A binder at this site on a CBS domain-containing protein had to reconcile two kinds of chemistry. Aromatic and aliphatic side chains offered surface to bury, but they lay among aspartates, lysines and exposed backbone groups, which need polar partners once water is excluded.

Target sequence: MHSLKVKDYMTLQAVTFNKDMSLTAALDKVMQSVTLGGPVIDENEKVVGYLSEQDLLDELVKASYHCHDTHTVEECMHDDVLSVSPDMSIIELADMMKIGKPKMYPVVDDKEKLVGMITRRDVLRAIGKSLNECFQHPV

Starting nanobody: EVQLVESGGGLVQPGGSLTLSCAASGFTFSIALMAWYRQAPGKKRELVAIILDTGTTNYMDSVKGRFTISRDNAKNSVYLQMNSLRAEDTAVYYCAAVPSMSPYWSWGQGTLVTVSS

A model of the two together, with the target as the first chain:
């Protein structure tokens, strides 16, 4: 038996932001990425916030109506990020991703540094790989 | 709108017990991640206990065996039973929820727990 760990399936492909970034600059980063929201990191790569796609949508729509400058990421972000450990079991994480729960979590080390992102798709990939190995040995 | 209302805080002697309650509204409680955080004066908020909709729980190391988180989906309520209280448990306790599909917490106003002789 082997343990499926977050660190073995996580990715760095999700978008990140900085506190001082304008929301229009944040939008530009999102347009170059596969995700619409993501963690806000400081100069030491510590997670200090989260900016959701809903936050971006709400604020940018307001800016379009009034044709004026947008806020910074810090002014619109959520401070209290729910992140996971690289050593967390994939099976434990799957329970935190069921219906109505987040589809993606920042992965942070014991110093709160961002080391990756883990998505529901990554979890499915891990489980699928484990099932294929299981099925290869019935005979 | 998400609302989380804590109650049950108070003054208690070391070794004593206290039960905190949190009434939740404005989101689908039965499937939400729920938790208790605490914040002592001059310190950052810290996760005390988390409970999933399945009843699965996890606790910070210093409270394991002393604190029990539970939920009642019929009453949209989450509870924290605190036993064998110590001076270092003195803090404002916050009910917390993940009410959306983004990974961040929403908070209540907090309830003060003071453990002293």
């Amino acid at each position: 038996m082997h343990s499926l760990k977050v660190k073995d399936y996580m990715t760095l492909q999700a978008v990140t932001f900085n506190k001082d970034m304008s929301l229009t600059a944040a939008l530009d980063k999102v347009m170059q990425s596969v995700t619409l929201g993501g963690p806000v990191i400081d100069e030491n790569e510590k997670v200090v916030g989260y900016l959701s796609e809903q936050d971006l949508l709400d604020e940018l729509v307001k800016a379009s109506y009034h044709c004026h400058d947008t806020h910074t990421v810090e002014e619109c972000m959520h401070d209290d990020v729910l992140s996971v450990s690289p050593d967390m079991s994939i099976i434990e994480l799957a329970d935190m991703m069921k219906i109505g729960k987040p589809k993606m979590y920042p992965v942070v080390d014991d110093k709160e540094k961002l080391v990756g992102m883990i998505t529901r798709r990554d979890v499915l990939r891990a489980i699928g790989k484990s099932l294929n190995e299981c099925f290869q040995h019935p005979v | 709108e998400v609302q989380l209302v804590e109650s049950g805080g108070g003054l208690v002697q070391p070794g004593g017990s206290l039960t905190l309650s949190c009434a939740a509204s404005g989101f689908t409680f039965s499937i939400a991640l729920m938790a208790w955080y605490r914040q002592a004066p001059g310190k950052k908020r810290e996760l005390v206990a988390i409970i999933l909709d399945t009843g699965t729980t996890n606790y910070m190391d210093s409270v394991k065996g002393r604190f029990t988180i539970s939920r009642d989906n019929a009453k949209n309520s989450v509870y924290l039973q605190m036993n064998s209280l110590r001076a270092e448990d003195t803090a404002v306790y916050y009910c917390a929820a993940v009410p959306s599909m983004s990974p961040y917490w929403s908070w209540g106003q907090g309830t003060l727990v003071t453990v002293s002789s």

All structures here were modeled, so every effect on binding should be read as a prediction rather than a measurement. Residues were numbered sequentially along each chain, without an antibody scheme. Each mutant was made from the best design so far, called the parent.

## Leu33→Phe and Ser102→Ala

Leu33 in the binder's CDR1 rested against target Lys101, and Ser102 in CDR3 against target Tyr50. The double mutant scored below the parent and was dropped. It gave no reliable structure, leaving the role of each swap unclear.

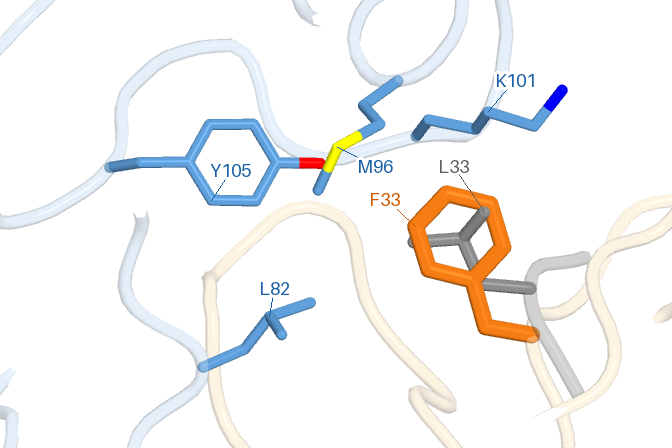
Leu33→Phe, with the old side chain in gray, the new in orange, and target Leu82, Met96, Lys101 and Tyr105 in blue. Only one of the repeated predictions is pictured each time, with dashes for its possible hydrogen bonds; some don't hold up in repeat predictions, and the text doesn't count them.

## Ile31→Thr

Ile31 in CDR1 made a backbone hydrogen bond with target Lys101. This mutant was predicted to bind more tightly and became the parent. Thr31 kept the bond and added contact with target Ile99. A smaller, partly polar side chain may have settled more easily against this target loop.

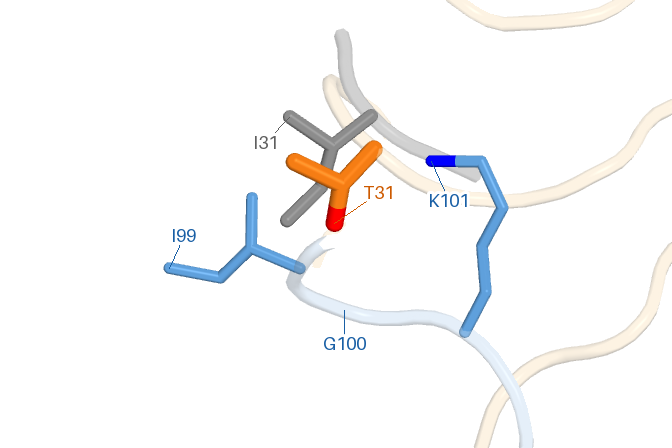
Ile31→Thr beside target Ile99, Gly100 and Lys101.

## Leu33→Val and Ser100→Asp

Binder Leu33 now touched target Met96 and Lys101, while Ser100 in CDR3 grazed target Gly100 and Pro102. The mutant scored far below the parent. It could not be placed confidently, but valine may have been too short, or aspartate's charge costly to bury.

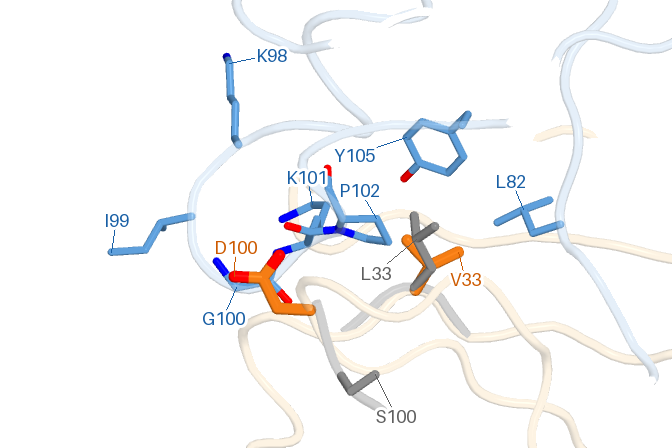
Leu33→Val and Ser100→Asp, laid onto the parent's pose, near target Gly100, Lys101 and Pro102.

## Ser102→Asn and Pro103→Gln

Both CDR3 residues leaned on target Tyr50. Pro103 also met target Pro102, Tyr105 and Pro106, and shared a backbone hydrogen bond with target Leu82. Much weaker binding was predicted, with no dependable pose. Polar amides probably suited this ring-lined patch poorly, and losing proline may have loosened the loop.

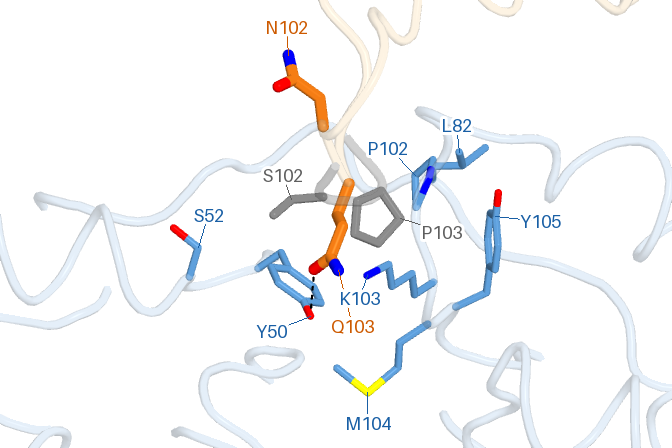
Ser102→Asn and Pro103→Gln among target Tyr50, Leu82, Pro102 and Tyr105.

## Thr31→Asp and Asp53→Asn

Binder Thr31 contacted target Ile99 and Lys101, and Asp53 in CDR2 formed a salt bridge with that lysine. This pair scored far below the parent, and its placement was uncertain. A negative charge at position 31 apparently could not replace the one at 53, though either swap might have caused the loss.

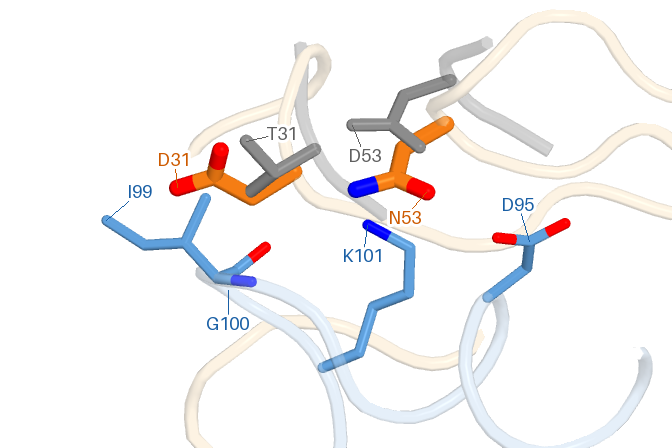
Thr31→Asp and Asp53→Asn, laid onto the parent's pose, near target Asp95, Ile99 and Lys101.

## Tyr104→Asn

Tyr104 in CDR3 lay against target His78. With asparagine there, the binder was predicted to bind far more weakly. No trustworthy complex emerged, but a short amide probably could not cover the histidine as the ring had.

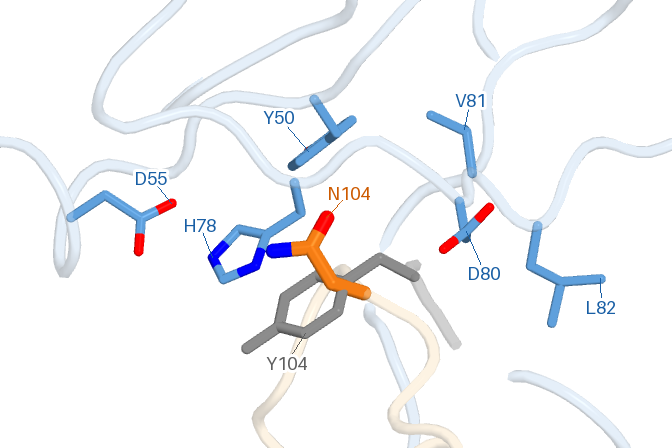
Tyr104→Asn, laid onto the parent's pose, near target Tyr50, His78 and Asp80.

## Thr54→Ser and Ser100→Gly

Thr54 in CDR2 had no consistent target partner, and binder Ser100 only brushed target Gly100 and Pro102. The mutant scored above the parent, and both swaps were carried forward. Binder Ser54 and Thr56 gained hydrogen bonds to target Asp95, and binder Leu52 reached target Met96. The new glycine skimmed target Gly100, Lys101 and Pro102. Less bulk may have let CDR2 seat against the target helix, although neither swap was tested alone.

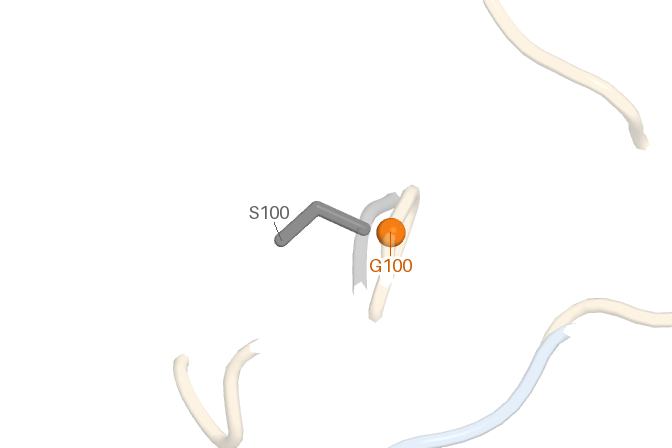
Ser100→Gly, with no target residue close enough to be drawn.

## Gly100→Lys

The binder's Gly100 lightly touched the target loop around Lys101. Lysine scored far below the parent and left the pose unresolved. Its long side chain probably crowded that loop, perhaps with added charge repulsion.

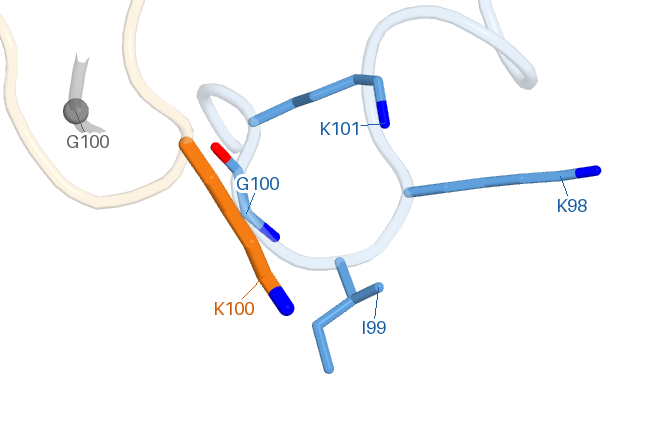
Gly100→Lys, laid onto the parent's pose, near target Lys98, Ile99 and Lys101.

## Pro103→Ala and Trp105→Leu

Binder Pro103 sat among target Tyr50, Pro102, Tyr105 and Pro106, while Trp105 in CDR3 covered target Asp80 and Leu82. The mutant was predicted to bind more weakly. Backbone hydrogen bonds to target Leu82 and Asp80 survived, and leucine kept tryptophan's partners, but alanine lost target Tyr50 and Pro106. Reduced burial may have outweighed gains elsewhere, including a salt bridge from binder Lys44 to target Glu112.

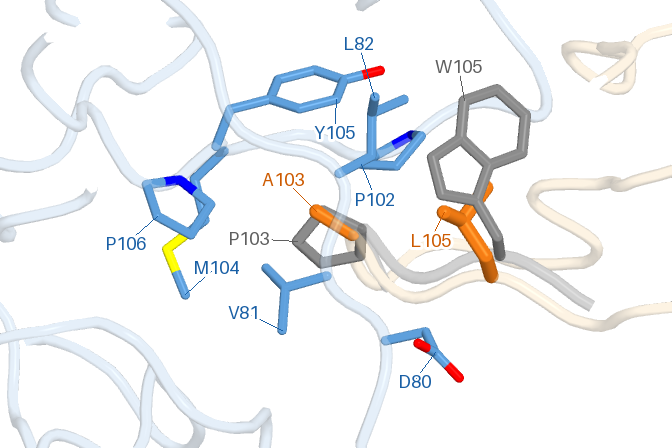
Pro103→Ala and Trp105→Leu with target Asp80, Leu82, Tyr105 and Pro106.

## Leu33→Arg

In the parent, Leu33 leaned against target Lys101. Arginine scored far lower, without a credible pose. Placing a bulky positive group beside that lysine was the likely problem.

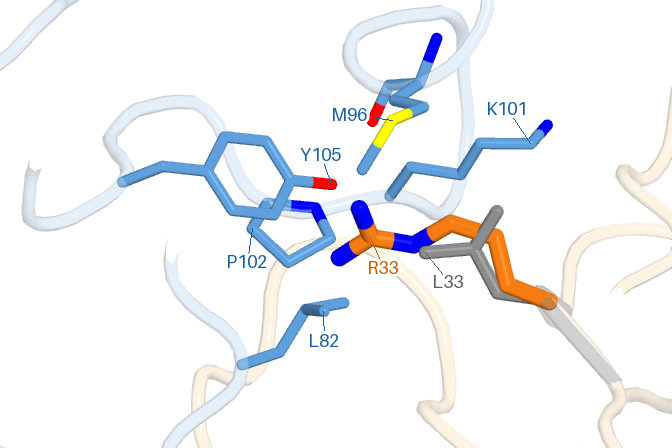
Leu33→Arg, laid onto the parent's pose, near target Leu82, Met96 and Lys101.

## Leu33→Phe

Binder Leu33, next to target Lys101, was again swapped for phenylalanine, this time alone. Predicted binding was much weaker than the parent's, and the new contacts could not be established. Hydrophobicity alone seemed insufficient here, perhaps because a rigid ring fitted less well than leucine's branched chain.

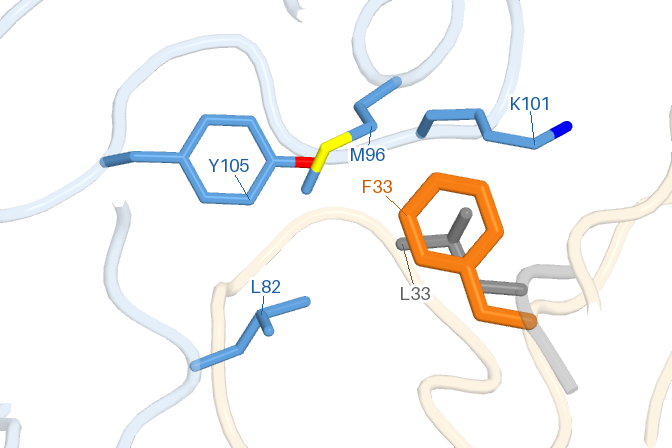
Leu33→Phe beside target Leu82, Met96, Lys101 and Tyr105.

## Gly100→Tyr

Binder Gly100 made only glancing contact with target Gly100, Lys101 and Pro102. The tyrosine mutant scored far below the parent and had no convincing placement. Since a neutral ring fared poorly just as lysine had, lack of room or a need for glycine's flexibility seemed likelier than charge alone.

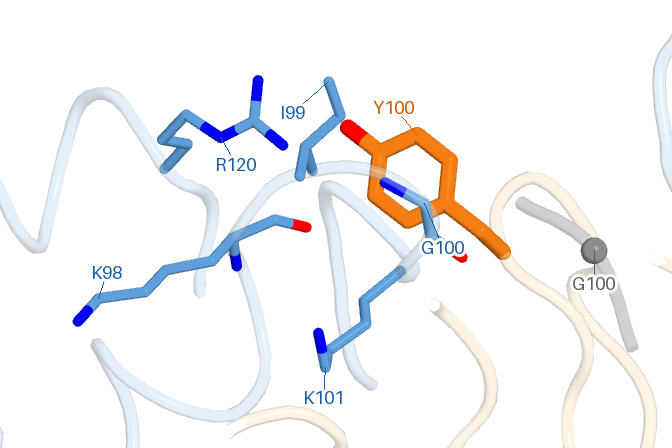
Gly100→Tyr, laid onto the parent's pose, near target Ile99, Lys101 and Arg120.

## Pro103→Ile

Binder Pro103 nestled in the target's tyrosine and proline cluster. Isoleucine scored below the parent. It retained the backbone bond to target Leu82 and traded target Pro106 for Val81. Other contacts shifted in both directions, with binder Thr31, Val98 and Met101 losing target Ile99, Pro102 and Lys103, respectively. Proline's ring may have held CDR3 in a shape that served the wider interface.

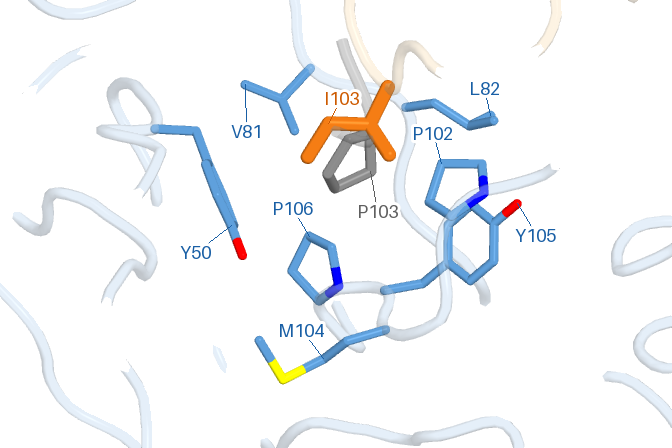
Pro103→Ile among target Tyr50, Val81, Pro102, Tyr105 and Pro106.

## Gly100→Asn and Trp105→His

Binder Gly100 skirted the target's Lys101 loop, and binder Trp105 lay over target Asp80 and Leu82. Far weaker binding was predicted, and the geometry remained uncertain. Asparagine may have crowded the loop, or histidine may have buried too little surface.

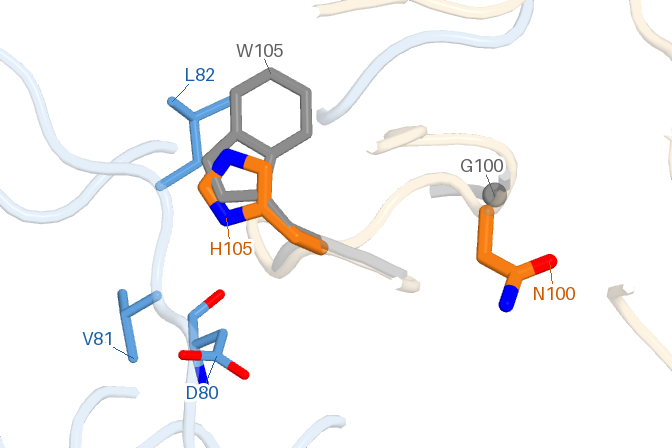
Gly100→Asn and Trp105→His with target Asp80, Val81 and Leu82.

## Met101→Trp and Pro103→Ile

Met101 in CDR3 ran along target Gly100, Lys101 and Lys103, while binder Pro103 occupied the cluster around target Tyr105. The mutant scored far below the parent, with no reliable pose. Pro103→Ile alone had cost less, which suggested that tryptophan added a penalty, possibly by being too bulky for flexible methionine's place.

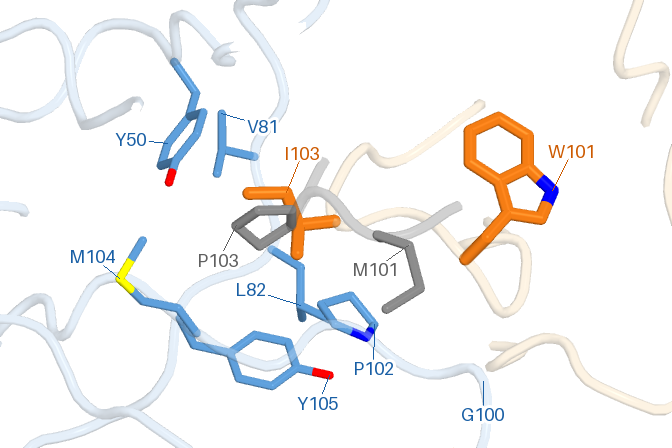
Met101→Trp and Pro103→Ile with target Tyr50, Gly100, Pro102 and Tyr105.

## Ser102→Ile

Binder Ser102 touched target Tyr50. The mutant was predicted to bind more tightly and replaced the parent. Ile102 kept that contact and extended to target Ser52 and His78, although binder Met101 lost target Lys103 and binder Pro103 lost target Pro106. The larger hydrophobic side chain probably filled space that serine had left open.

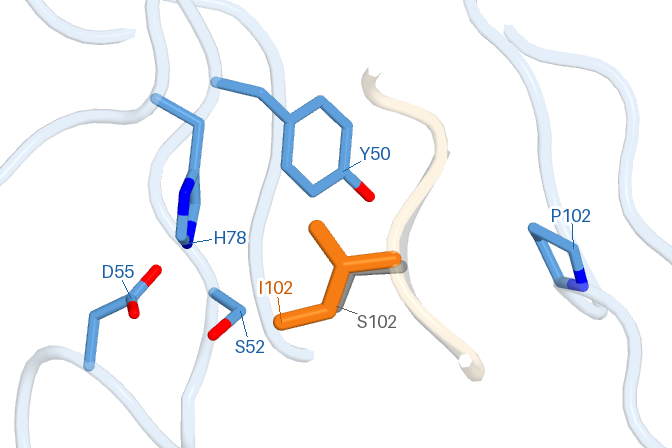
Ser102→Ile beside target Tyr50, Ser52 and His78.

## Tyr104→Trp

Binder Tyr104 still rested on target His78. Tryptophan scored far below the parent. It kept the histidine contact, while binder Pro103 regained target Pro106 and binder Leu33 lost target Met96. These modest shifts did not explain so large a drop.

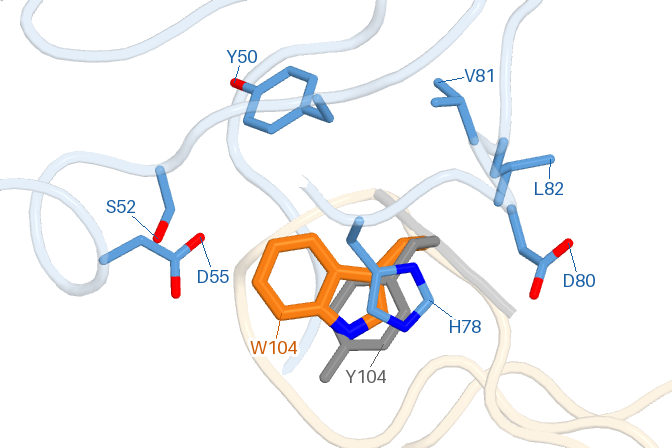
Tyr104→Trp near target Tyr50, His78 and Asp80.

## What the predictions favored

The best design carried Ile31→Thr, Thr54→Ser, Ser100→Gly and Ser102→Ile. It scored far above the starting nanobody, and its interface was modeled with moderate confidence.

Final sequence: EVQLVESGGGLVQPGGSLTLSCAASGFTFSTALMAWYRQAPGKKRELVAIILDSGTTNYMDSVKGRFTISRDNAKNSVYLQMNSLRAEDTAVYYCAAVPGMIPYWSWGQGTLVTVSS

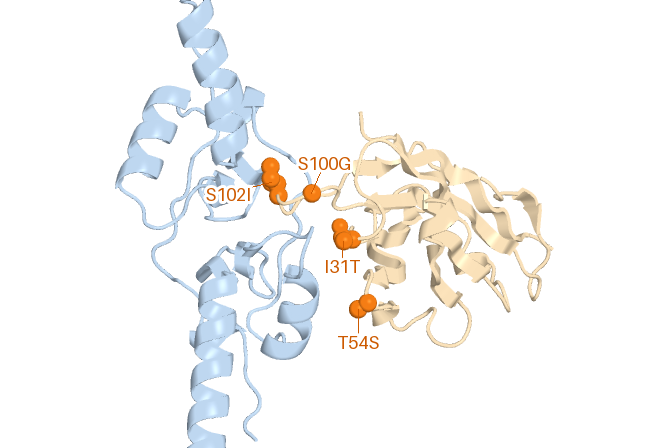
The whole final complex, with the target in pale blue, the binder in pale orange, and side chains that differ from the start as orange spheres.

CDR3 carried much of the modeled interface. The predictions favored a hydrophobic Ile102 beside target Tyr50 and His78, a rigid Pro103 in the tyrosine and proline cluster, and Tyr104 against target His78. Binder Pro103 and Trp105 bonded to the backbone of target Leu82 and Asp80, respectively, and framework Trp107 also hydrogen-bonded to that aspartate.

Around target Ile99 and Lys101, the preferred binder residues were a small Thr31, an aliphatic Leu33, an acidic Asp53 and a flexible Met101. The hydroxyl-bearing Ser54 and Thr56 of CDR2 partnered target Asp95. Support for binder positions 53, 54, 101 and 105 came only from paired swaps, and positions 56 and 107 were never varied.

The predictions argued against bulk at binder position 100, a ring or positive charge at 33, and replacing proline at 103. At 104, they favored keeping tyrosine over either a small amide or a larger ring.